Scientist: This site on a bacterial GIY-YIG domain-containing protein mixes lysines and arginines with aromatic rings, so an antibody Fv must cope with charge and hydrophobic surface side by side.

The target is MKCYYTYIITNRKSGTIYTGMTNDLAVRIYQHKQKLVPGFSKKYNLNKLVWFEEHRTPQDAIDREKQIKGWKRYKKIALIEEMNPQWMDLYKGLF

The starting Fv is VH: QVQLVQSGAEVKKPGASVKVSCKASGYTFTDYYIHWVRQAPGQGLEWMGYIFPRDDDIKYNEKFRGKATMTSDTSASTAYMELSSLRSDDTAVYYCARTVPYQDYLGYWGQGTTVTVSS VL: DIVMTQSPSTLSASVGDRVTITCKASQDIGDVLAWYQQKPGKAPKLLISDAKYLESGVPSRFSGSGSGTEFTLTISSLQPDDFATYFCQQGYSPVDTFGQGTKLEIK

Here is the predicted structure of the unmutated complex.
């Protein structure tokens, strides 16, 4: 079955936060690291994967992304730190 | 295009209450916080609090706790702020504002509602 | 609450001048700071996000710098449209706070 992902990237611990969704997390994060995704994440040079969540449907991933995107910073930080308290780049763990 | 349109100016006597509305359009109302900011004549900006319409996550500046009550009506895409027991020093312009995507900064503002409290 | 202190409170300058406005935070806020411009009778306008990033449509003569507790807004060559009041705001804590404002007046 296909999986869909909602994810959070940043530039540093407690830095600028971007939320996105994708059907291929490793490819999408690689694209961010190569500055191939236009918009906010490119403007702020965001490429460090600090959180992600798997979904069974694209609509669930989209809905979650919209929800998190509008959150206050402290809620996003709490979500990140529940999974990843040290803000390690989770990219290499995808392989 | 994101728009926040506020209700019109109000003149009130001390002890009365007022309810200011902020109608949102151009985005999904439940996806973003609405903040309230006041500005007394000749003064700076003073943050009053915020509401998240999706789940009514509300935070007040403690200065305004008990004075201000923030609510929202998701079916009308409208946020409200009620001020109770009005005093002359509640005279101010009251703004609603929405955050920009991904960040906590206020990128979209209503036109402001002037509330005048005089005897 | 994080207290934001701006200086100066009022600044008189002429068209073409370079001006600098300072904002100090009572604790380390990283770079989580915004600058706003407000003209009389108008709502504030967001100019700069995260200390140094210009919002869309903001002229390049505006720039921001700083991190931690001290931040500056610079206008490199003042234009008539720039005479306004400027506010900083920290977005670090759940309780938002603004600086008291800096009024930039024509000399």
């Amino acid at each position: 079955m296909k999986c869909y992902y909602t994810y959070i990237i940043t530039n540093r611990k407690s830095g600028t936060i971007y939320t996105g969704m994708t059907n291929d997390l490793a490819v999408r994060i690689y694209q961010h690291k190569q500055k191939l995704v236009p918009g906010f994440s490119k403007k702020y040079n965001l490429n460090k994967l600090v959180w992600f969540e798997e979904h069974r449907t694209p609509q669930d991933a989209i809905d979650r992304e919209k929800q998190i995107k509008g959150w206050k910073r402290y809620k996003k930080i709490a979500l990140i730190e529940e999974m990843n308290p040290q803000w390690m780049d989770l990219y290499k763990g995808l392989f | 295009q994101v728009q926040l349109v506020q209700s019109g100016a109000e003149v009130k006597k001390p002890g009365a209450s007022v309810k200011v509305s902020c109608k949102a359009s151009g985005y999904t109302f439940t996806d973003y916080y609405i903040h309230w900011v006041r500005q007394a004549p000749g003064q700076g900006l003073e943050w009053m609090g915020y509401i998240f319409p999706r789940d009514d996550d509300i935070k007040y500046n403690e200065k305004f706790r008990g004075k201000a009550t923030m609510t929202s009506d998701t079916s009308a895409s409208t946020a409200y702020m009620e001020l109770s027991s009005l005093r002359s020093d509640d005279t101010a312009v009251y703004y609603c504002a929405r955050t920009v995507p991904y960040q906590d900064y206020l990128g979209y503002w209503g036109q402001g509602t002037t509330v005048t409290v005089s005897s | 609450d994080i207290v934001m202190t701006q200086s100066p409170s009022t600044l008189s300058a002429s068209v073409g001048d370079r001006v600098t406005i300072t904002c100090k935070a009572s604790q380390d806020i990283g770079d989580v700071l915004a600058w706003y411009q407000q003209k009389p009778g108008k709502a504030p306008k967001l100019l700069i996000s995260d200390a140094k990033y210009l919002e869309s449509g903001v002229p390049s003569r505006f720039s921001g710098s700083g991190s931690g507790t001290e931040f500056t807004l610079t206008i490199s060559s003042l234009q008539p449209d720039d005479f306004a009041t400027y506010f900083c705001q920290q977005g670090y804590s759940p309780v938002d706070t603004f600086g008291q404002g800096t009024k930039l007046e024509i000399k």

Colleague: All structures and outcomes here are computed, not measured, and may be mistaken. Numbering is sequential along each chain. Antibody residues are labelled heavy or light; the rest belong to the target.

Scientist: The first candidate combines heavy D104K, light D31E and light P94Y. The aspartates pair with K72 and R12 respectively, and the proline rests on Y74. I claim it binds better than the start. Agree or disagree?

Colleague: Disagree; it is predicted to bind far worse, with no reliable pose. Placing lysine beside K72 and R73 plausibly turns attraction into repulsion.

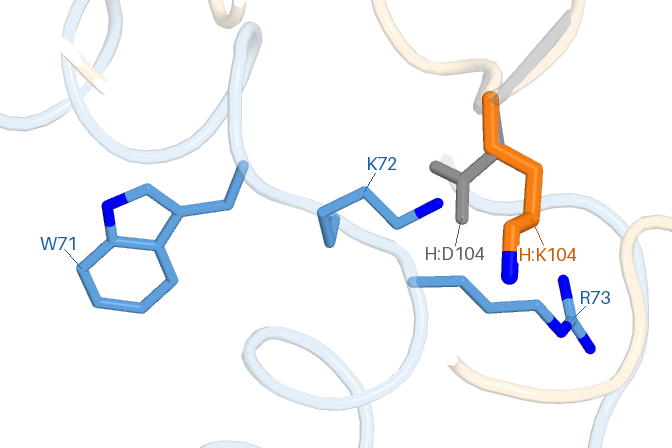
Heavy D104K is overlaid on the starting pose near W71, K72 and R73, with the old side chain gray, the new orange and target residues blue. In every panel, a dashed line is a polar contact in that particular model; the text follows the consensus of the predictions, so the two can differ.

Scientist: Light V32 contacts R73, light S49 grazes Y44, and light Y53 covers K43 and Y44. If I introduce light V32E, S49R and Y53L, does binding go down?

Colleague: Yes, predicted binding drops steeply. The pose is uncertain, but losing a ring and crowding Y44 with arginine could both hurt.

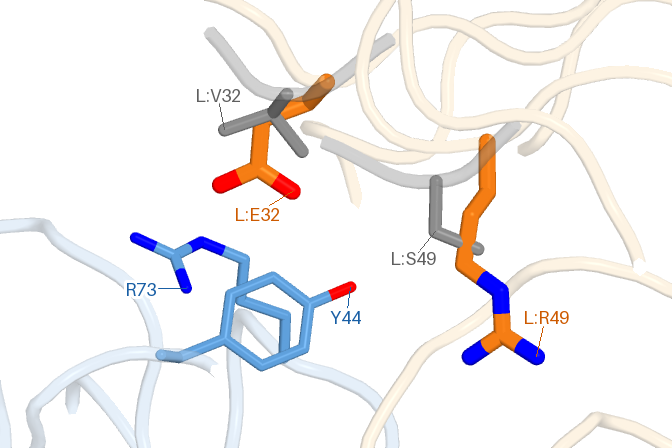
Light V32E and S49R appear with target Y44 and R73.

Scientist: Heavy Q103 touches F40, heavy D104 holds K72 and the R73 backbone, and light Y53 covers K43 and Y44. Does a candidate with heavy Q103T, heavy D104E and light Y53W bind more tightly?

Colleague: No, less tightly in the prediction. Threonine leaves F40, tryptophan keeps only Y44, and glutamate pairs with R73 instead of K72. The acid's length may matter alongside its charge.

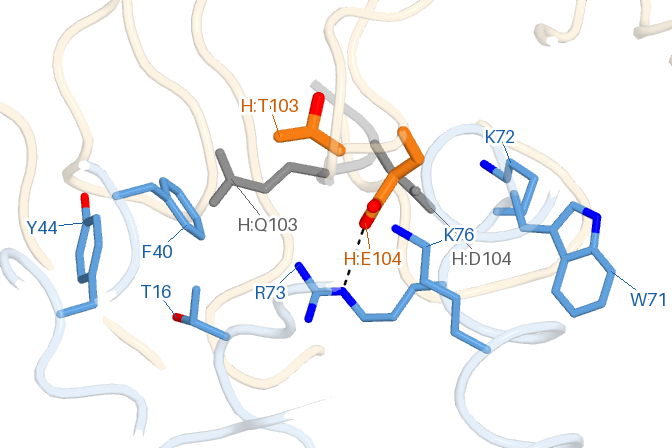
Heavy D104E and Q103T appear with target F40, K72 and R73.

Scientist: Heavy Y33 spans G70, W71 and K72, heavy P101 meets K69, and heavy D104 pairs with K72. Are heavy Y33R, P101G and D104N likely to reinforce the interaction?

Colleague: No, they are expected to undermine it severely, and no convincing pose emerges. Adding positive charge while removing an acid probably suits K72 poorly, and glycine may loosen the loop.

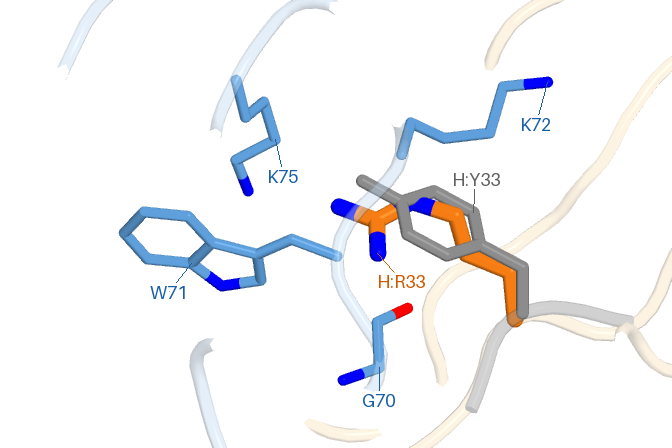
Heavy Y33R is overlaid on the starting pose near G70, W71 and K72.

Scientist: Take heavy Y33W, H35D and D57Y. The tyrosine spans G70 to K72, the histidine brushes K72, and the aspartate bonds with Y74 and K75. I claim a better binder. Agree?

Colleague: Disagree; predicted binding is worse. Tryptophan hydrogen-bonds to the G70 backbone, the new aspartate pairs with K72, and the new tyrosine bonds to Y74. However, K75 loses its salt bridges to heavy positions 55 and 57, which may outweigh those gains.

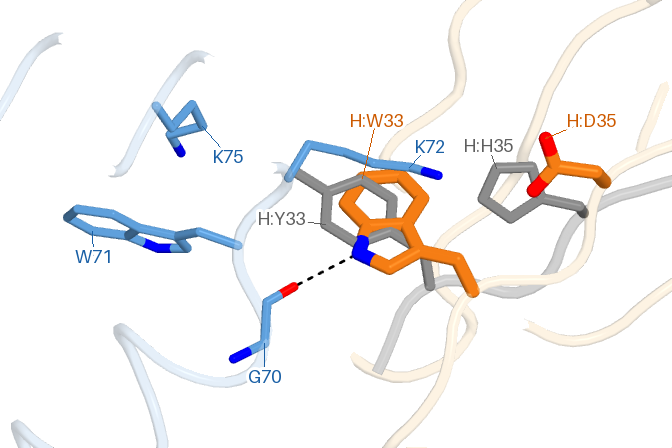
Heavy Y33W and H35D appear with target G70, W71 and K72.

Scientist: Heavy D31 skims K66 and G70, heavy Q103 meets F40, and light Y53 covers K43 and Y44. With heavy D31T, heavy Q103D and light Y53M, does binding go down?

Colleague: Yes, computed binding falls sharply. Without a dependable pose, I can only suggest that an acid suits F40 poorly and methionine cannot replace a flat ring.

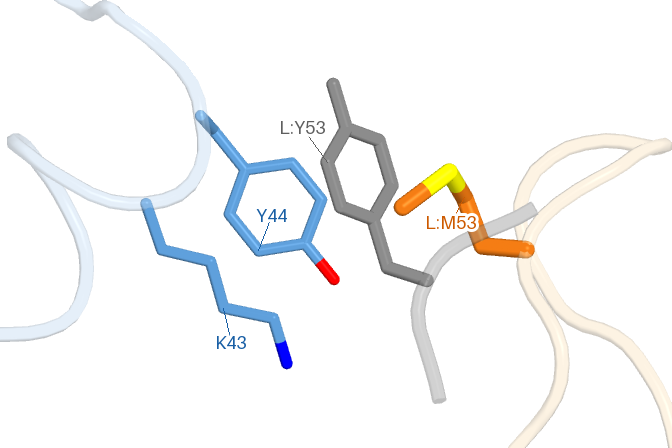
Light Y53M appears with K43 and Y44.

Scientist: Heavy Y50 lies against K72, light Y53 against K43 and Y44, and light G91 just reaches R73. Do heavy Y50W, light Y53A and light G91D make binding tighter?

Colleague: No, it is modelled as less tight. Tryptophan contacts K72 and Y74, and aspartate pairs with K72, but alanine keeps only Y44. That shrinkage, or heavy D57 losing its K75 salt bridge, may be responsible.

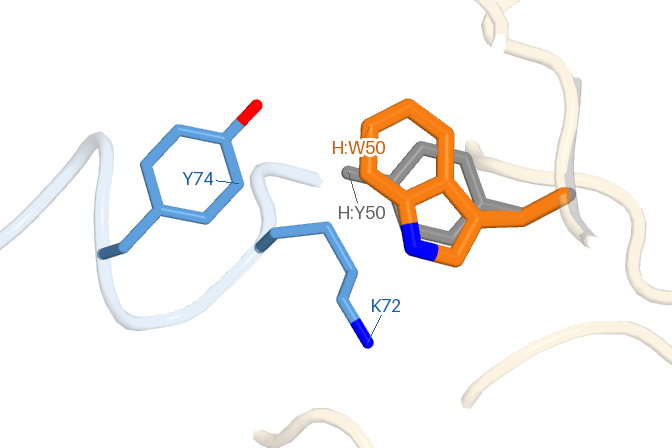
Heavy Y50W appears with K72 and Y74.

Scientist: Now heavy Y50W comes with light S93Q and light D96R. All the old residues meet K72: tyrosine by packing, serine faintly, aspartate through a salt bridge. Is the interaction likely reinforced?

Colleague: No, the prediction has it badly undermined, with no settled pose. Reversing a charge beside K72 is the likeliest cause, though it isn't isolated.

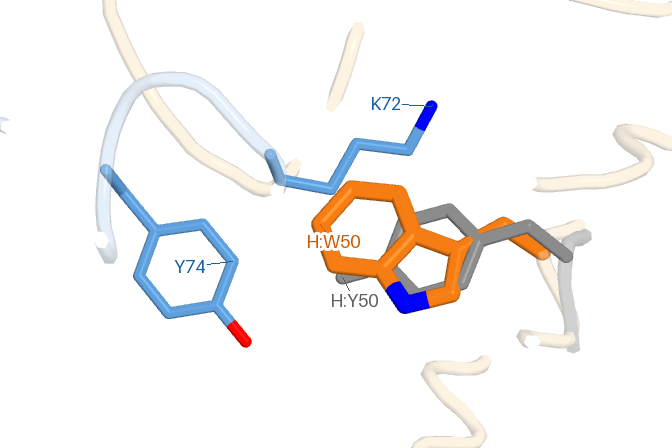
Heavy Y50W is shown beside K72 and Y74.

Scientist: Heavy D31 skims K66 and G70, heavy F52 rests on W71, and light S49 grazes Y44. My claim is that heavy D31N, heavy F52D and light S49V improve binding. Agree?

Colleague: Disagree; it is predicted to worsen. Asparagine meets K66, valine still grazes Y44, and aspartate pairs with K75. That salt bridge may not repay the lost aromatic packing against W71.

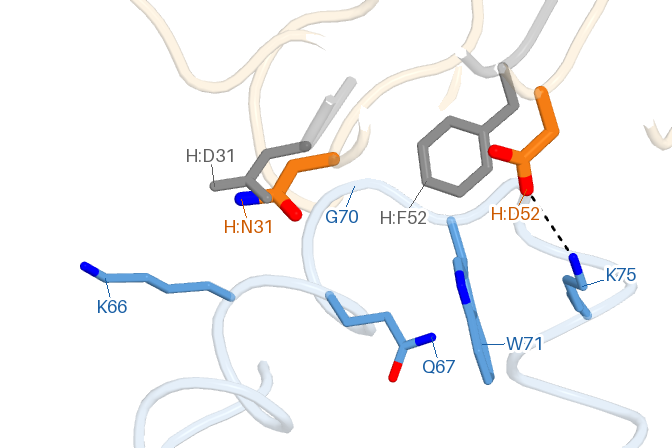
Heavy D31N and F52D appear with target K66, W71 and K75.

Scientist: Heavy Y33 spans G70 to K72. Heavy Y102 contacts Y18, F40 and K69, its backbone bonding to K69 and K76, while heavy Q103 touches F40. If I introduce heavy Y33T, Y102N and Q103R, does binding go down?

Colleague: No, predicted binding goes up, making this the best design so far. Threonine hardly reaches G70, asparagine keeps Y18 and F40, and arginine keeps F40. Those contacts don't explain the gain, but neighbours may settle better: heavy F52 adds Q67 and G70, and heavy R54 adds K66.

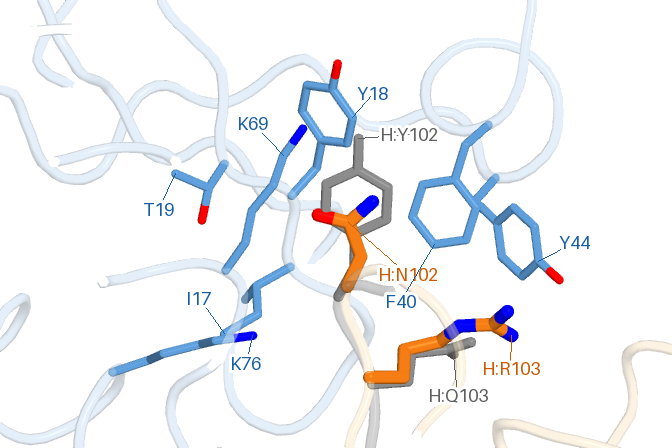
Heavy Y102N and Q103R appear with target Y18, F40 and K69.

Scientist: In that design, heavy Y50 contacts K72 and Y74, heavy F52 covers Q67, G70 and W71, and light G91 brushes R73. Does adding heavy Y50V, heavy F52R and light G91F tighten binding?

Colleague: No, expected binding is far weaker, and the pose is unresolved. Stripping both heavy-chain rings probably costs packing, while arginine brings positive charge toward target lysines.

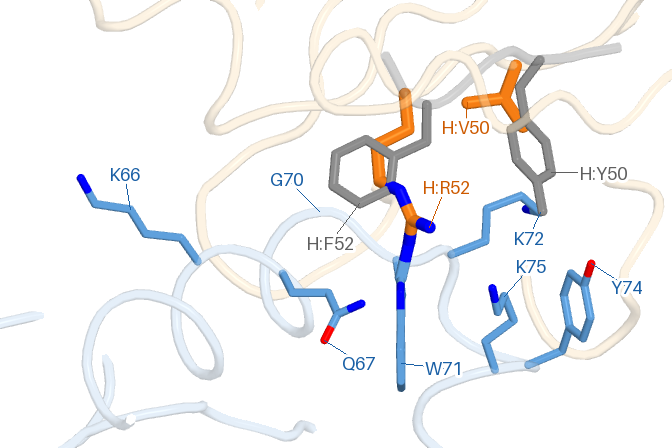
Heavy F52R and Y50V appear with target W71, K72, Y74 and K75.

Scientist: Heavy R54 bonds to the D63 backbone and lies along K66 and Q67, heavy R103 touches F40, and light Y92 skims S14. Are heavy R54Y, heavy R103Q and light Y92F likely to reinforce the interaction?

Colleague: Yes, it is predicted to be reinforced, and this becomes the best design so far. Each replacement keeps its predecessor's contacts, while heavy D55 gains a hydrogen bond to W71. Tyrosine may help by filling arginine's role without repelling K66.

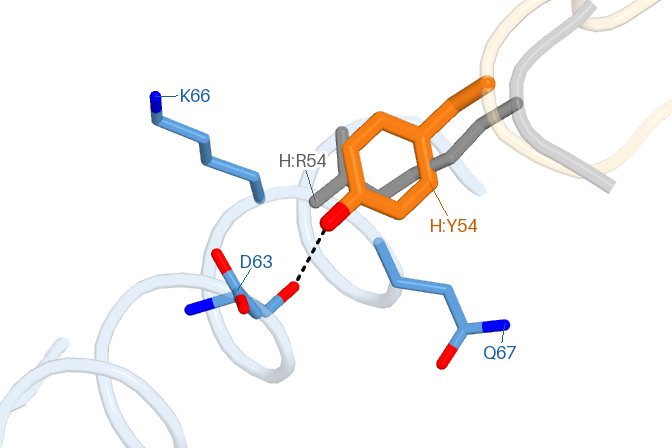
Heavy R54Y appears with D63, K66 and Q67.

Scientist: Heavy D31 skims K66 and G70, heavy K59 lies on Y74, and light S49 grazes Y44. I claim heavy D31W, heavy K59F and light S49V beat the best design so far. Agree?

Colleague: Disagree; computed binding is worse. Tryptophan gains K66 packing and valine changes little, but phenylalanine scarcely reaches Y74 and heavy D55 loses its W71 bond. Those losses may dominate.

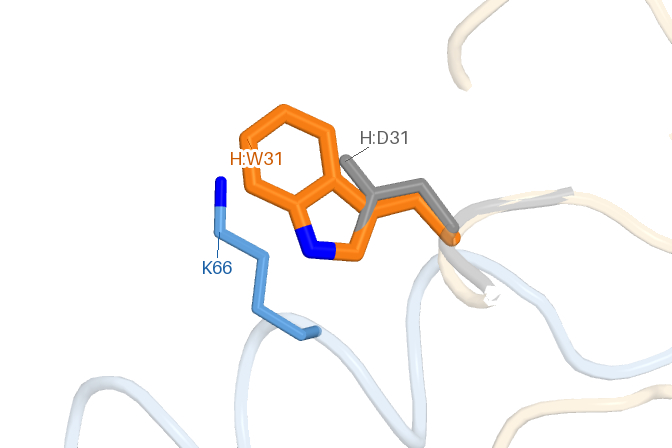
Heavy D31W appears with K66.

Scientist: Heavy Y50 contacts K72 and hydrogen-bonds to Y74, heavy F52 covers Q67, G70 and W71, and light L54 brushes K43. With heavy Y50F, heavy F52R and light L54V, does binding go down?

Colleague: Yes, it drops greatly in the prediction. Valine still brushes K43, and phenylalanine keeps K72 but lacks the hydroxyl for Y74. Arginine gives up the ring's packing and sits near K75, probably repelling it.

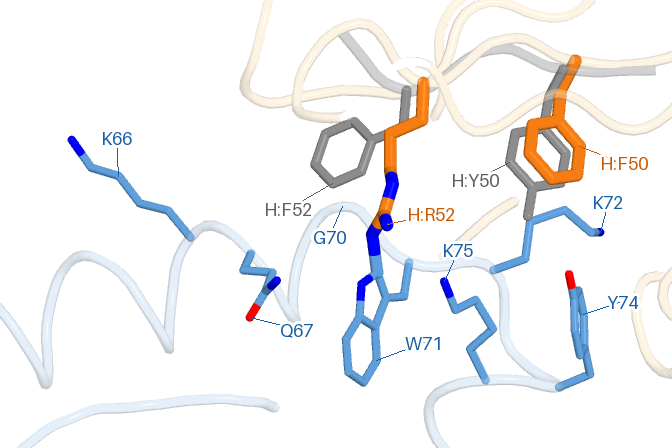
Heavy F52R and Y50F appear with target W71, K72, Y74 and K75.

Scientist: Heavy P101 grazes F40, heavy N102 contacts Y18 and F40, and light D96 pairs with K72. Does a candidate with heavy P101D, heavy N102I and light D96A bind more tightly?

Colleague: No, it is expected to bind much less tightly. There is no trustworthy pose, but removing an acidic partner of K72 is a plausible cause, as is losing proline's rigidity.

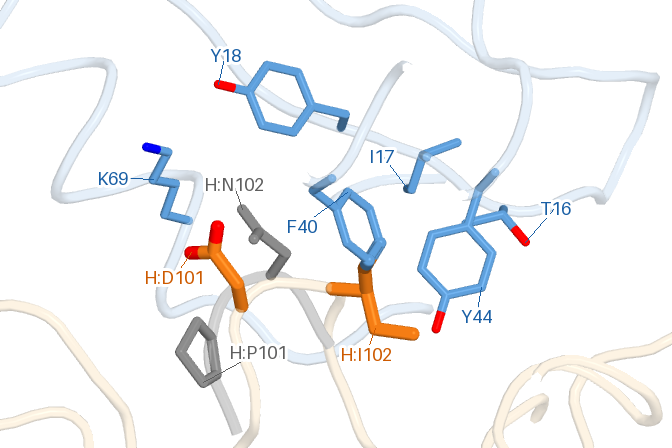
Heavy N102I and P101D appear with target Y18, F40 and K69.

Scientist: Heavy N102 contacts Y18 and F40, heavy Q103 meets F40, and light G91 brushes R73. Are heavy N102Y, heavy Q103R and light G91T likely to reinforce the interaction?

Colleague: Yes, modelled binding strengthens, so these mutations carry forward. Tyrosine adds K69 packing, arginine adds a hydrogen bond to Y44, and threonine only brushes R73. Light D50 also engages Y44, so fuller coverage of this aromatic patch may explain the gain.

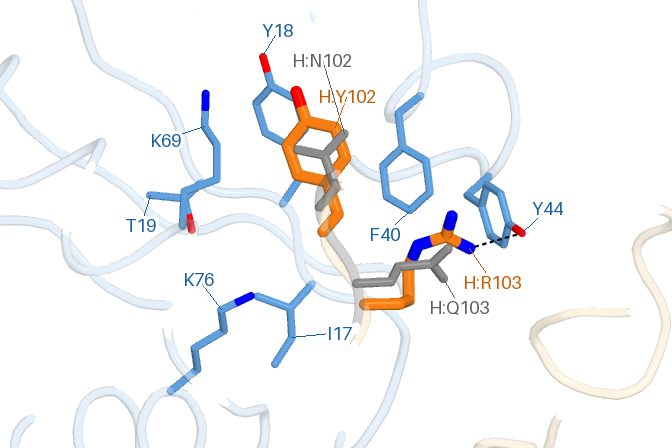
Heavy N102Y and Q103R appear with target Y18, F40, Y44 and K69.

Scientist: Heavy Y54 bonds to the D63 backbone and lies along K66 and Q67, heavy D57 pairs with K75, and light T91 brushes R73. I claim heavy Y54F, heavy D57N and light T91N give a better binder. Agree?

Colleague: Disagree; predicted binding is far worse. Phenylalanine still packs but loses the D63 bond, heavy N57 has no lasting contact, and light N91 merely skims K72 and R73. The missing hydroxyl and charge are the likely costs.

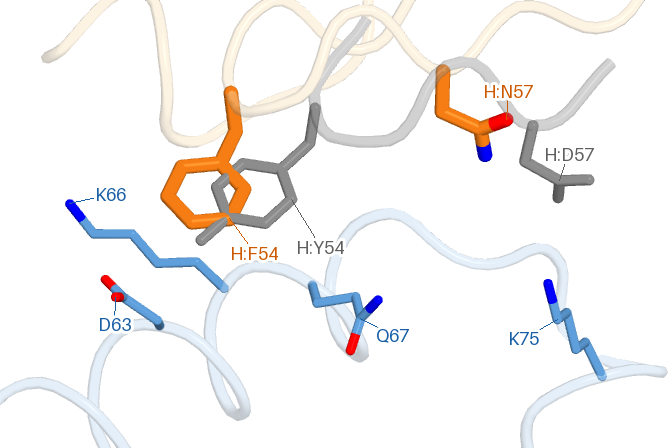
Heavy Y54F and D57N appear with target D63, K66, Q67 and K75.

Scientist: Which design is best overall?

Colleague: The one carrying heavy Y33T, R54Y and Q103R with light G91T and Y92F. It is predicted to bind far better than the start, with a confidently modelled interface.

Its sequence is VH: QVQLVQSGAEVKKPGASVKVSCKASGYTFTDYTIHWVRQAPGQGLEWMGYIFPYDDDIKYNEKFRGKATMTSDTSASTAYMELSSLRSDDTAVYYCARTVPYRDYLGYWGQGTTVTVSS VL: DIVMTQSPSTLSASVGDRVTITCKASQDIGDVLAWYQQKPGKAPKLLISDAKYLESGVPSRFSGSGSGTEFTLTISSLQPDDFATYFCQQTFSPVDTFGQGTKLEIK

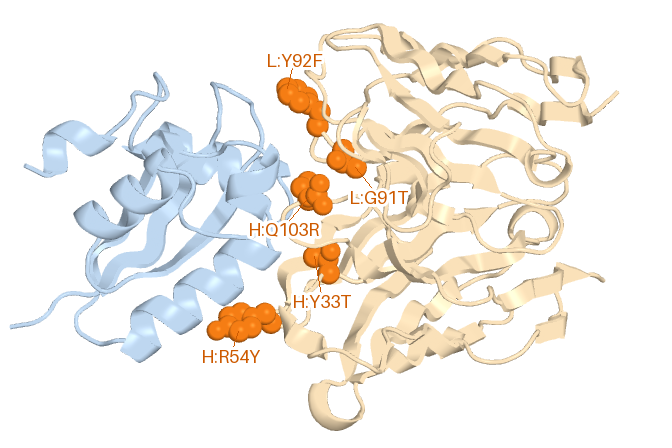
The final complex shows the target in pale blue, the binder in pale orange, and side chains differing from the start as orange spheres.

Scientist: So what does this target want from a binder?

Colleague: Because mutations come in groups, individual roles are inferences. The predictions favor aspartates facing the basic residues: heavy D104 and light D96 at K72, heavy D57 at K75, and light D31 at R12.

They also favor rings for packing, with heavy F52 on W71 and light Y53 on Y44, and tyrosines at heavy 50 and 54 that can hydrogen-bond to Y74 and the D63 backbone. Around F40, heavy Y102 with heavy R103 features in the best design, although asparagine and glutamine, respectively, also appear in improving candidates. Heavy 33 can be small.

The predictions disfavor positive charge near K72 or K75, neutralizing or lengthening the acids there, and trading away aromatic packing merely to gain a salt bridge.